# Designing a minibinder for an acetyl/propionyl-CoA carboxylase

The target is the alpha subunit of an acetyl/propionyl-CoA carboxylase from Eubacteriales, possibly just one domain of it.

Target sequence: MKRYNITVNGTAYDVTVEETDGSAAPVAAPAAAPAPKKAAAPAAPAGTQGGVKINAPMPGTIVDVKLAVGAKVTNGTVIAVLEAMKMENDVVASCDGTIASINVTKGQSVETGTLIATINA

The binder is a helical protein of 94 residues.

Starting sequence: GKGKISESELRKIVRKAIKTDSDDDYNAAAKGMTLFFEGDDLSAEEYRRKLDVLDELIDEAEKNMGKSENANYLYYTLKMWRKMVERMLEEAEQ

Predicted complex (target, then binder):
Amino acid sequence: MKRYNITVNGTAYDVTVEETDGSAAPVAAPAAAPAPKKAAAPAAPAGTQGGVKINAPMPGTIVDVKLAVGAKVTNGTVIAVLEAMKMENDVVASCDGTIASINVTKGQSVETGTLIATINA
Amino acid sequence: GKGKISESELRKIVRKAIKTDSDDDYNAAAKGMTLFFEGDDLSAEEYRRKLDVLDELIDEAEKNMGKSENANYLYYTLKMWRKMVERMLEEAEQ
């Protein structure tokens, strides 16, 4: 019996494989095979979306999320750090208000226009 | 359309976006900035020209801060690009 970590349709599984001669049908296919951990659903917004959107200004990778829902911000307050062109760039609030939702997670790849956060002004 | 954007087209798109609250206008300006300012292996002179464009647009965004949501957002986006282009210039001069 061997253990493998395999990826199926972008979902990783830690599986134990019993070797057969390759002609055996899948045998104990319980219809109740546990669903993989809920496939990475798009990150649901944490909180309720506000009226002011903070979008990614360029493609890159989120390397840190510095604030959470409920945090007070002012014009220029850093919300997250985006790595683009091998540099870390601060993504900041464009207005005063309160963070209503955070729509990205650390390590997430984004494109120009990807929603990062919303603010209730 | 994956072409480059001209300096005059970039200025037009950014100036329009500065005066609005439209997400579409902001995103168009942000994409235009990427097309215009993204680059590697450029000459120091080209990076200096790009910094001149950035300084002009930053000043325009700053003058409109508080008048539209996009003006504030573009101000910070332009400053972000200025930092990156300035770093690229420093590397090109070494």

The target's site spans strands and loops, with a nonpolar patch (Pro57, Met58, Pro59, Met85 and Met87) and polar residues such as Lys53, Asn55, Asn75, Asn89, Ser94 and Thr112. The binder meets it mainly with helix 4, joined by helix 2.

All structures and binding outcomes here come from computation, not measurement. Each trial mutates the best design so far, initially the starting design, and is compared with it.

## Trial 1. What do Asp23→Tyr and Gly39→Phe do?

Prediction: Computed binding is unchanged, and neither mutation is kept. On helix 2, Tyr23 trades the aspartate's salt bridge with target Lys53 for contact with Lys53 and Asn55, while binder Tyr73 loses its hydrogen bond to the Asn55 backbone. Loop residue 39 only grazes target Met85, before and after. The salt bridge appears replaceable.

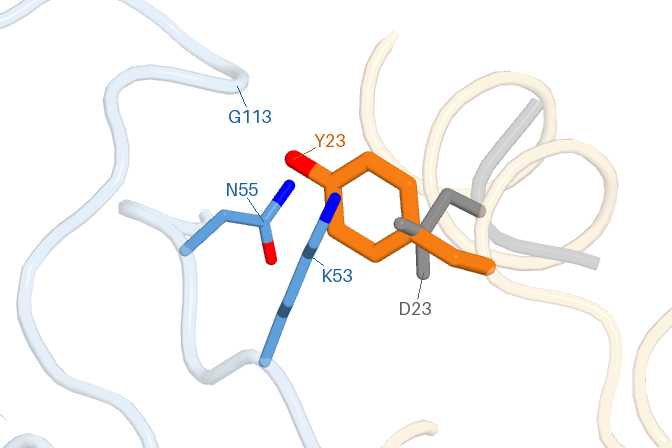
Asp23→Tyr beside target Lys53, Asn55 and Gly113, with the old side chain gray, the new one orange and target residues blue. In every panel, a dashed line is a polar contact in that particular model; the text goes by what most predictions agree on, which may be fewer bonds.

## Trial 2. How does the binder fare with Ala30→Lys and Met80→Lys?

Prediction: The pair brings a large predicted loss and is dropped. Ala30 on helix 2 sits at the edge of target Pro57 and Thr112, and Met80 on helix 4 rests against target Pro57, Met58 and Asn89. The variant cannot be placed reliably. Burying charge against this largely nonpolar surface is probably costly, though either lysine could be responsible.

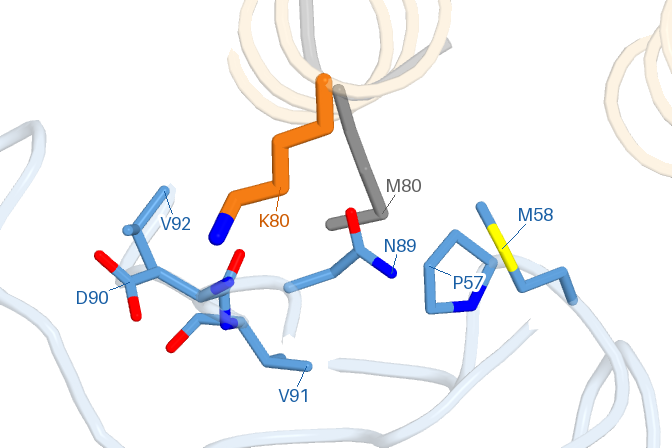
Met80→Lys, overlaid on the earlier pose, near target Pro57, Met58, Asn89 and Asp90.

## Trial 3. What follows from Thr20→Ser and Glu86→Ala?

Prediction: The mutations are predicted to be neutral and are not kept. Neither position 20 on helix 1 nor position 86 on helix 4 engages the target consistently, before or after. Binder Met88 adds contact with target Met87, to no evident benefit.

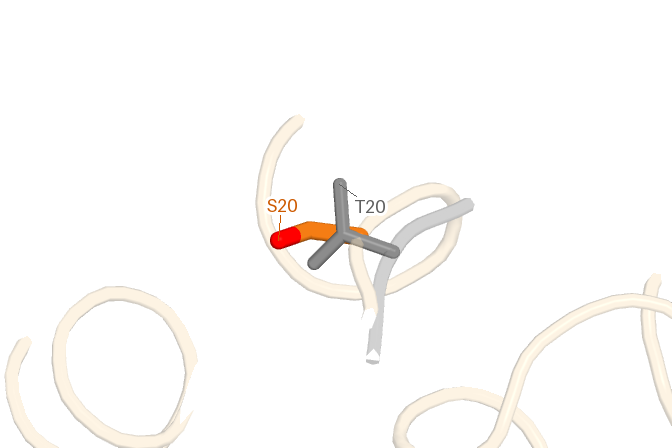
Thr20→Ser, with no target residue near enough to draw.

## Trial 4. What happens with Ala30→Tyr and Asn72→Gln?

Prediction: Computed binding goes down sharply, and both are discarded. Asn72 on helix 4 hydrogen-bonds to the backbone of target Ser94, a fit that a longer amide may not reproduce. Tyrosine may also crowd the space beside target Pro57. With no dependable pose for the variant, both explanations remain guesses.

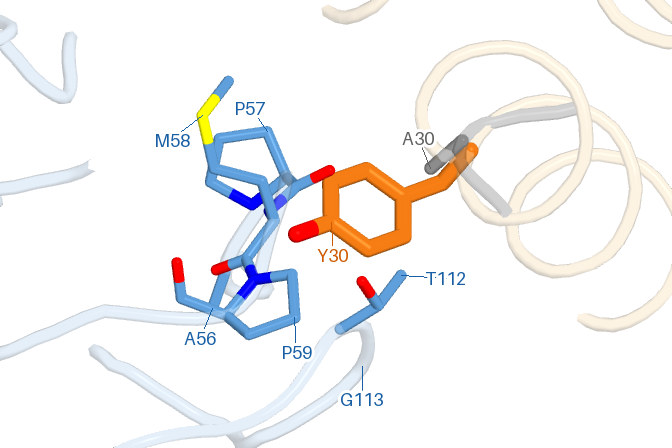
Ala30→Tyr, superimposed on the earlier pose, near target Ala56, Pro57 and Thr112.

## Trial 5. What is the effect of Lys31→Phe and Met80→Phe?

Prediction: The variant is a poorer predicted binder and is set aside. On helix 2, Phe31 loses the lysine's contact with target Thr112. Phe80 keeps the methionine's partners and reaches target Asp90, but binder Asn72 lets go of target Ser94, and binder Tyr73 of target Ile54. A rigid ring at 80 may displace the helix, although the loss at 31 could matter too.

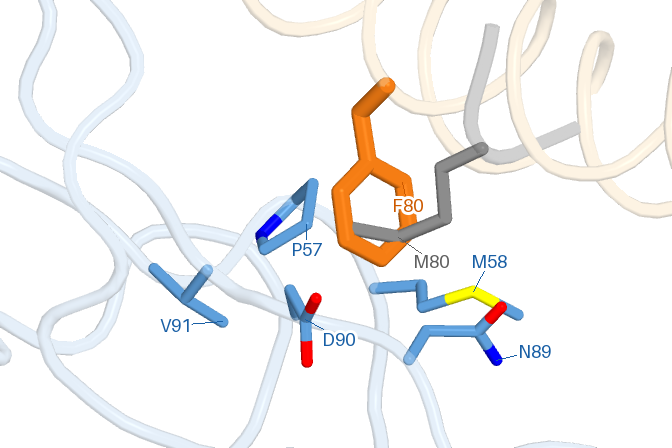
Met80→Phe among target Pro57, Met58, Asn89 and Asp90.

## Trial 6. Where do Gly39→Val and Met84→Ile lead?

Prediction: There is no clear predicted gain or loss, and neither is kept. On helix 4, Ile84 retains contact with target Met58, Met85 and Met87 but not Asn89, suggesting that another medium-sized hydrophobe can serve here. Val39 loses the faint touch on target Met85, which binder Glu38 now meets.

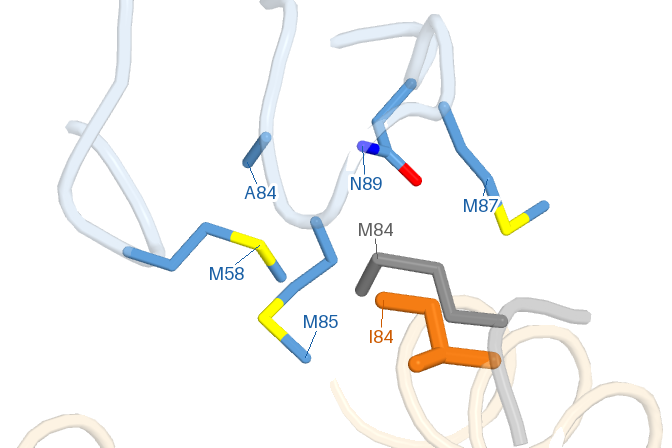
Met84→Ile beside target Met58, Met85, Met87 and Asn89.

## Trial 7. What do Thr34→Trp and Trp81→Phe do?

Prediction: Computed binding holds level, so the design stays as it was. Thr34 on helix 2 only skims the target, whereas Trp34 lies against target Met58, Pro59 and Met85. On helix 4, the smaller Phe81 keeps target Met58 but gives up Met85. One ring's added contact may offset the other's loss.

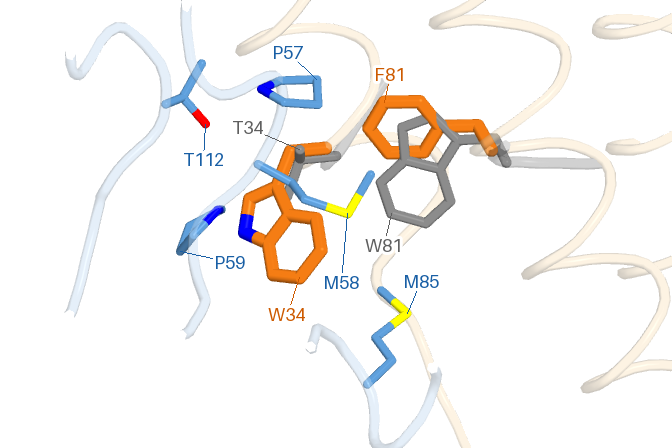
Thr34→Trp and Trp81→Phe around target Met58, Pro59 and Met85.

## Trial 8. How do Arg82→His and Met88→Lys play out?

Prediction: The pair is predicted to be neutral and is not adopted. Both sit on helix 4, where residue 82 has no lasting target contact in either form. Lys88 loses the methionine's contact with target Met85, which therefore seems to contribute little.

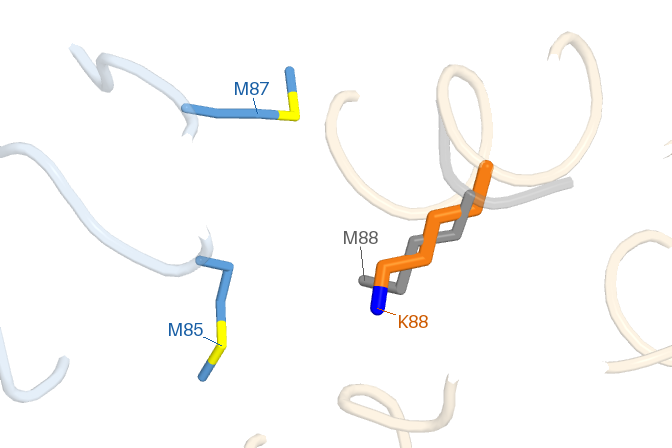
Met88→Lys near target Met85 and Met87.

## Trial 9. What comes of Glu38→Arg and Met65→Arg?

Prediction: Computed binding stays about the same, and neither loop mutation is kept. Arg38 leans on target Met85, which the glutamate only brushed. Residue 65 remains at the fringe of target Asn75. These peripheral positions appear to tolerate positive charge without rewarding it.

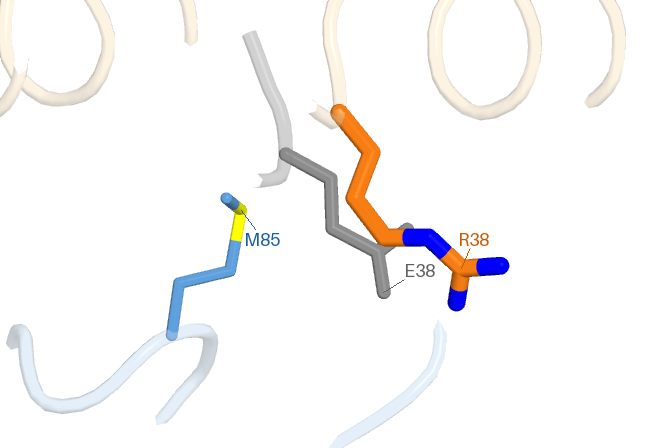
Glu38→Arg next to target Met85.

## Trial 10. What happens with Asn27→Gln and Gly39→Tyr?

Prediction: The variant is an equivalent predicted binder and is passed over. On helix 2, Asn27 lightly touches target Asn55, Thr112 and Gly113, while the longer Gln27 settles against Gly113. Tyr39 only grazes target Met85, so added bulk in this loop again finds little to hold.

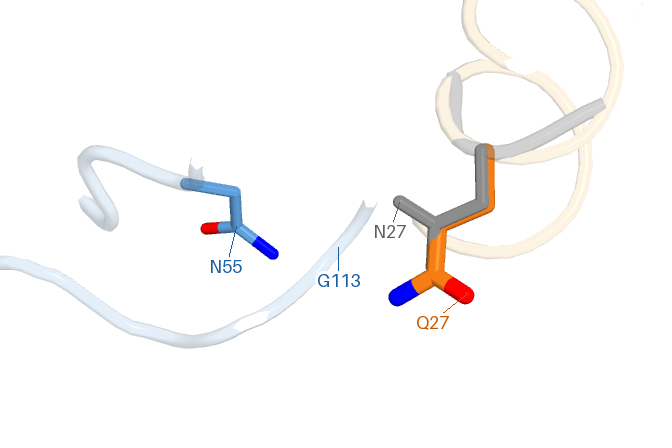
Asn27→Gln near target Asn55 and Gly113, with the old binder overlaid on the new pose.

## Trial 11. What is the effect of Met80→His and Trp81→Ile?

Prediction: Together they are predicted to be strongly deleterious and are dropped. The original neighbors both contact target Met58, with Met80 also meeting Pro57 and Asn89, and Trp81 meeting Met85. The variant's placement is uncertain. A polar ring at 80 and a smaller side chain at 81 plausibly undermine this hydrophobic center.

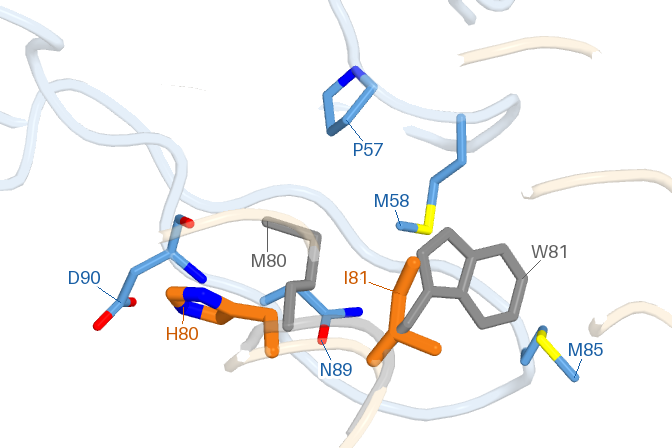
Met80→His and Trp81→Ile, overlaid on the earlier pose, near target Pro57, Met58, Met85 and Asn89.

## Trial 12. What do Glu38→Tyr and Lys83→Arg do?

Prediction: Computed binding barely moves, and neither is retained. Tyr38 spreads over target Pro59 and Met85, and binder Thr34 gains a hydrogen bond to target Thr112, but binder Trp81 loses Met85. On helix 4, Arg83 stays marginal near target Glu88, as the lysine was. The rearranged contacts may simply balance out.

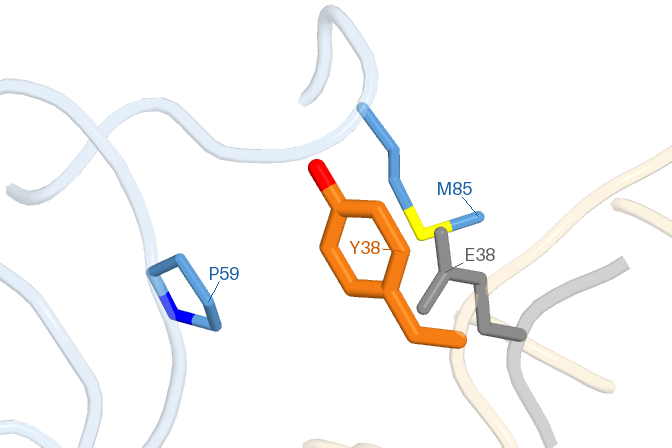
Glu38→Tyr beside target Pro59 and Met85.

## Trial 13. How does the binder fare with Asn27→His and Met84→Trp?

Prediction: The result is a predicted loss, and both are discarded. His27 gains a hydrogen bond to the backbone of target Gly113. However, Trp84 keeps only target Met85 and Met87, losing Met58 and Asn89, and binder Tyr73 loses its bond to the target's Asn55 backbone. Tryptophan may be too bulky for a space that accepts methionine or isoleucine.

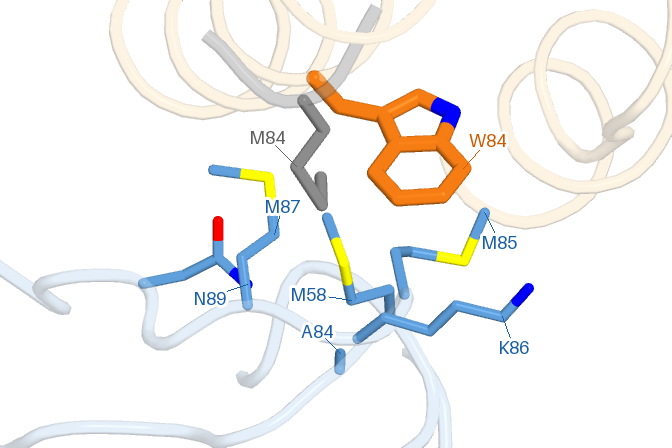
Met84→Trp among target Met58, Met85, Met87 and Asn89.

## Trial 14. What follows from Tyr26→Thr and Met80→Ile?

Prediction: The pair gives a large predicted gain, and both are carried forward. On helix 2, Thr26 gives up the tyrosine's glancing contact with target Asn55, Ala56 and Pro57. Ile80 keeps target Met58 and Asn89 but releases Pro57. Binder Thr34 now meets target Pro59 and hydrogen-bonds to Thr112, while binder Tyr73 bonds to the backbone of target Ala56. More compact side chains may let both helices seat better, but the two effects cannot be separated.

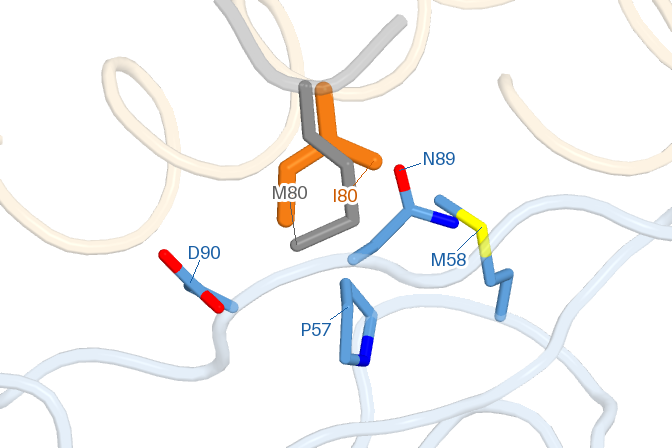
Met80→Ile beside target Pro57, Met58 and Asn89.

## Trial 15. Where do Asn27→Tyr and Ala30→Gln lead?

Prediction: Computed binding goes down, and neither is kept. In the best design so far, Asn27 hydrogen-bonds to target Asn55, and Tyr27 exchanges that for contact with Thr112 and Gly113. Gln30 reaches target Thr112 and bonds to the Ala56 backbone, while binder Tyr73 loses its own bond there. Every enlargement of Ala30 has accompanied a predicted loss, hinting at tight space, though none was tested alone.

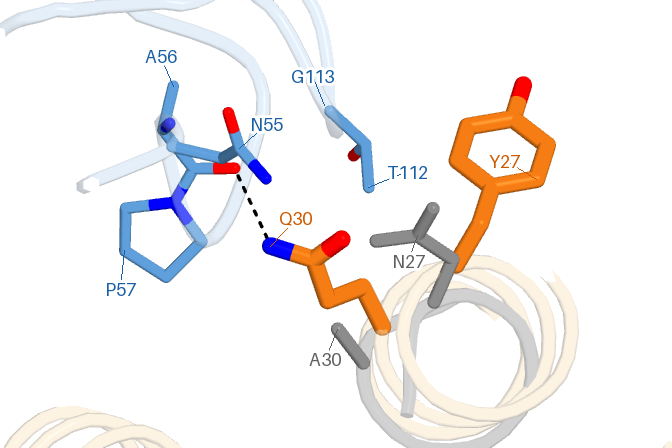
Asn27→Tyr and Ala30→Gln near target Asn55, Ala56, Thr112 and Gly113.

## Trial 16. What happens with Asn27→Met and Thr34→Trp?

Prediction: The variant is a better predicted binder, and both mutations are kept. Met27 trades the hydrogen bond to target Asn55 for contact with Thr112 and Gly113. Trp34 gives up the bond to target Thr112 and covers Met58, Pro59 and Met85, although binder Met84 loses target Ala84 and Met85. Broader nonpolar contact probably outweighs the lost bonds. Unlike in trial 7, Trp34 has Trp81 alongside it, but other positions differ too.

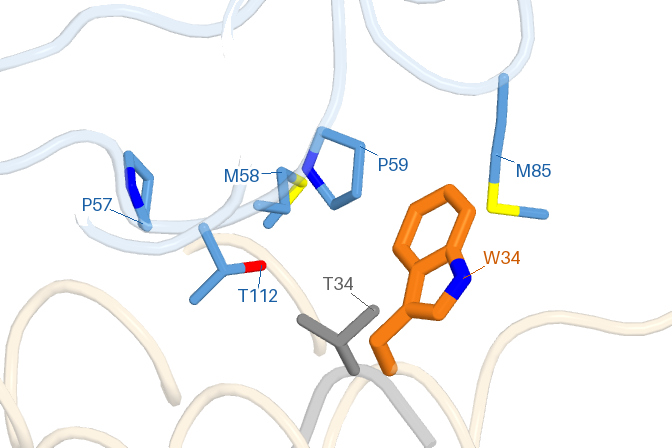
Thr34→Trp beside target Met58, Pro59, Met85 and Thr112.

## Trial 17. What do Lys2→Pro and Tyr73→Gln do?

Prediction: They are predicted to be beneficial, and both are carried forward. On helix 4, Tyr73 lies against target Asn55 and Pro57 and bonds to the Ala56 backbone. Gln73 instead hydrogen-bonds to target Ser94 and the Lys53 backbone. Its amide, both donor and acceptor, seems well suited to this polar edge. Loop residue 2 has no persistent target contact in either form, making Gln73 the likelier, though unproven, cause.

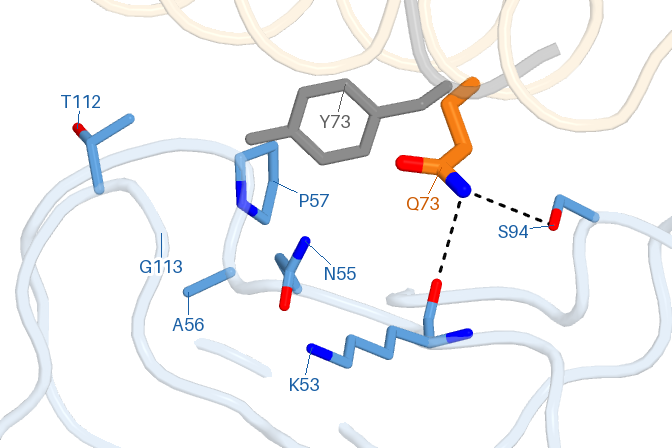
Tyr73→Gln among target Lys53, Asn55, Ala56, Pro57 and Ser94.

## Trial 18. What is the effect of Asp23→Glu and Trp81→Tyr?

Prediction: The pair is predicted to be deleterious and is dropped. Asp23 no longer engages the target in the best design so far, and Glu23 restores the salt bridge to target Lys53. Tyr81 keeps target Met58 and bonds to the Pro57 backbone, but loses Met85, which binder Met84 regains. The new polar links may not repay the loss of tryptophan's broad surface.

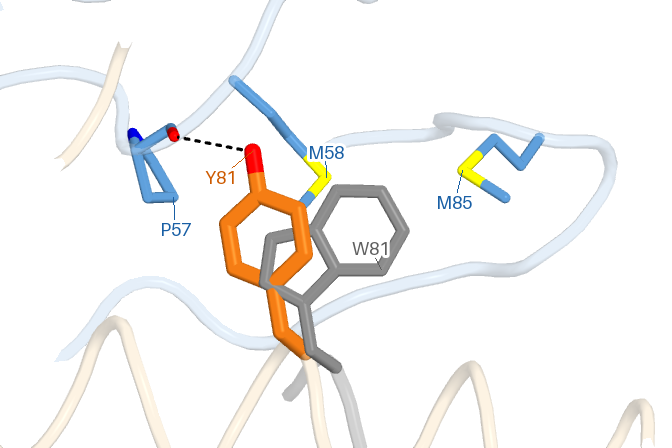
Trp81→Tyr near target Pro57, Met58 and Met85.

## What does this target want from a binder?

The best design overall comes from trial 17 and carries Lys2→Pro, Tyr26→Thr, Asn27→Met, Thr34→Trp, Tyr73→Gln and Met80→Ile. It is a far better predicted binder than the start, with a confidently modelled interface.

Final sequence: GPGKISESELRKIVRKAIKTDSDDDTMAAAKGMWLFFEGDDLSAEEYRRKLDVLDELIDEAEKNMGKSENANQLYYTLKIWRKMVERMLEEAEQ

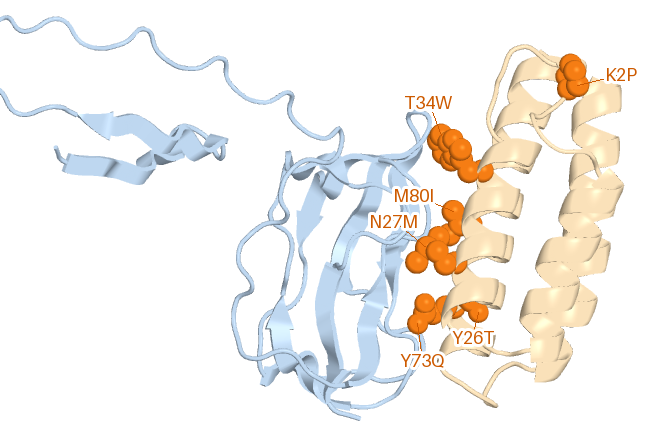
The final complex, with the target pale blue, the binder pale orange and side chains that differ from the start as orange spheres.

The predictions favor a hydrophobic center over the target's Met58, Pro59, Met85 and Met87. The binder supplies it with tryptophans at 34 and 81, a compact isoleucine at 80 and a medium-sized hydrophobe at 84. Beside these, binder Thr77 meets target Pro57, and binder Met27 and Lys31 rest against the loop bearing target Thr112.

At the polar edge, the predictions favor amides at binder positions 72 and 73, asparagine and glutamine respectively, which hydrogen-bond to target Ser94 and, from 73, the Lys53 backbone. Binder Tyr76, never varied, bonds to target Asn75 and Gly76.

Because mutations came in pairs, individual preferences are inferences. The predictions favor alanine at binder position 30 and the smaller threonine at 26, and argue against charge or rings at 80, tryptophan at 84 and shrinking Trp81. They show little reward for reworking binder positions 38 and 39 or pursuing a salt bridge with target Lys53.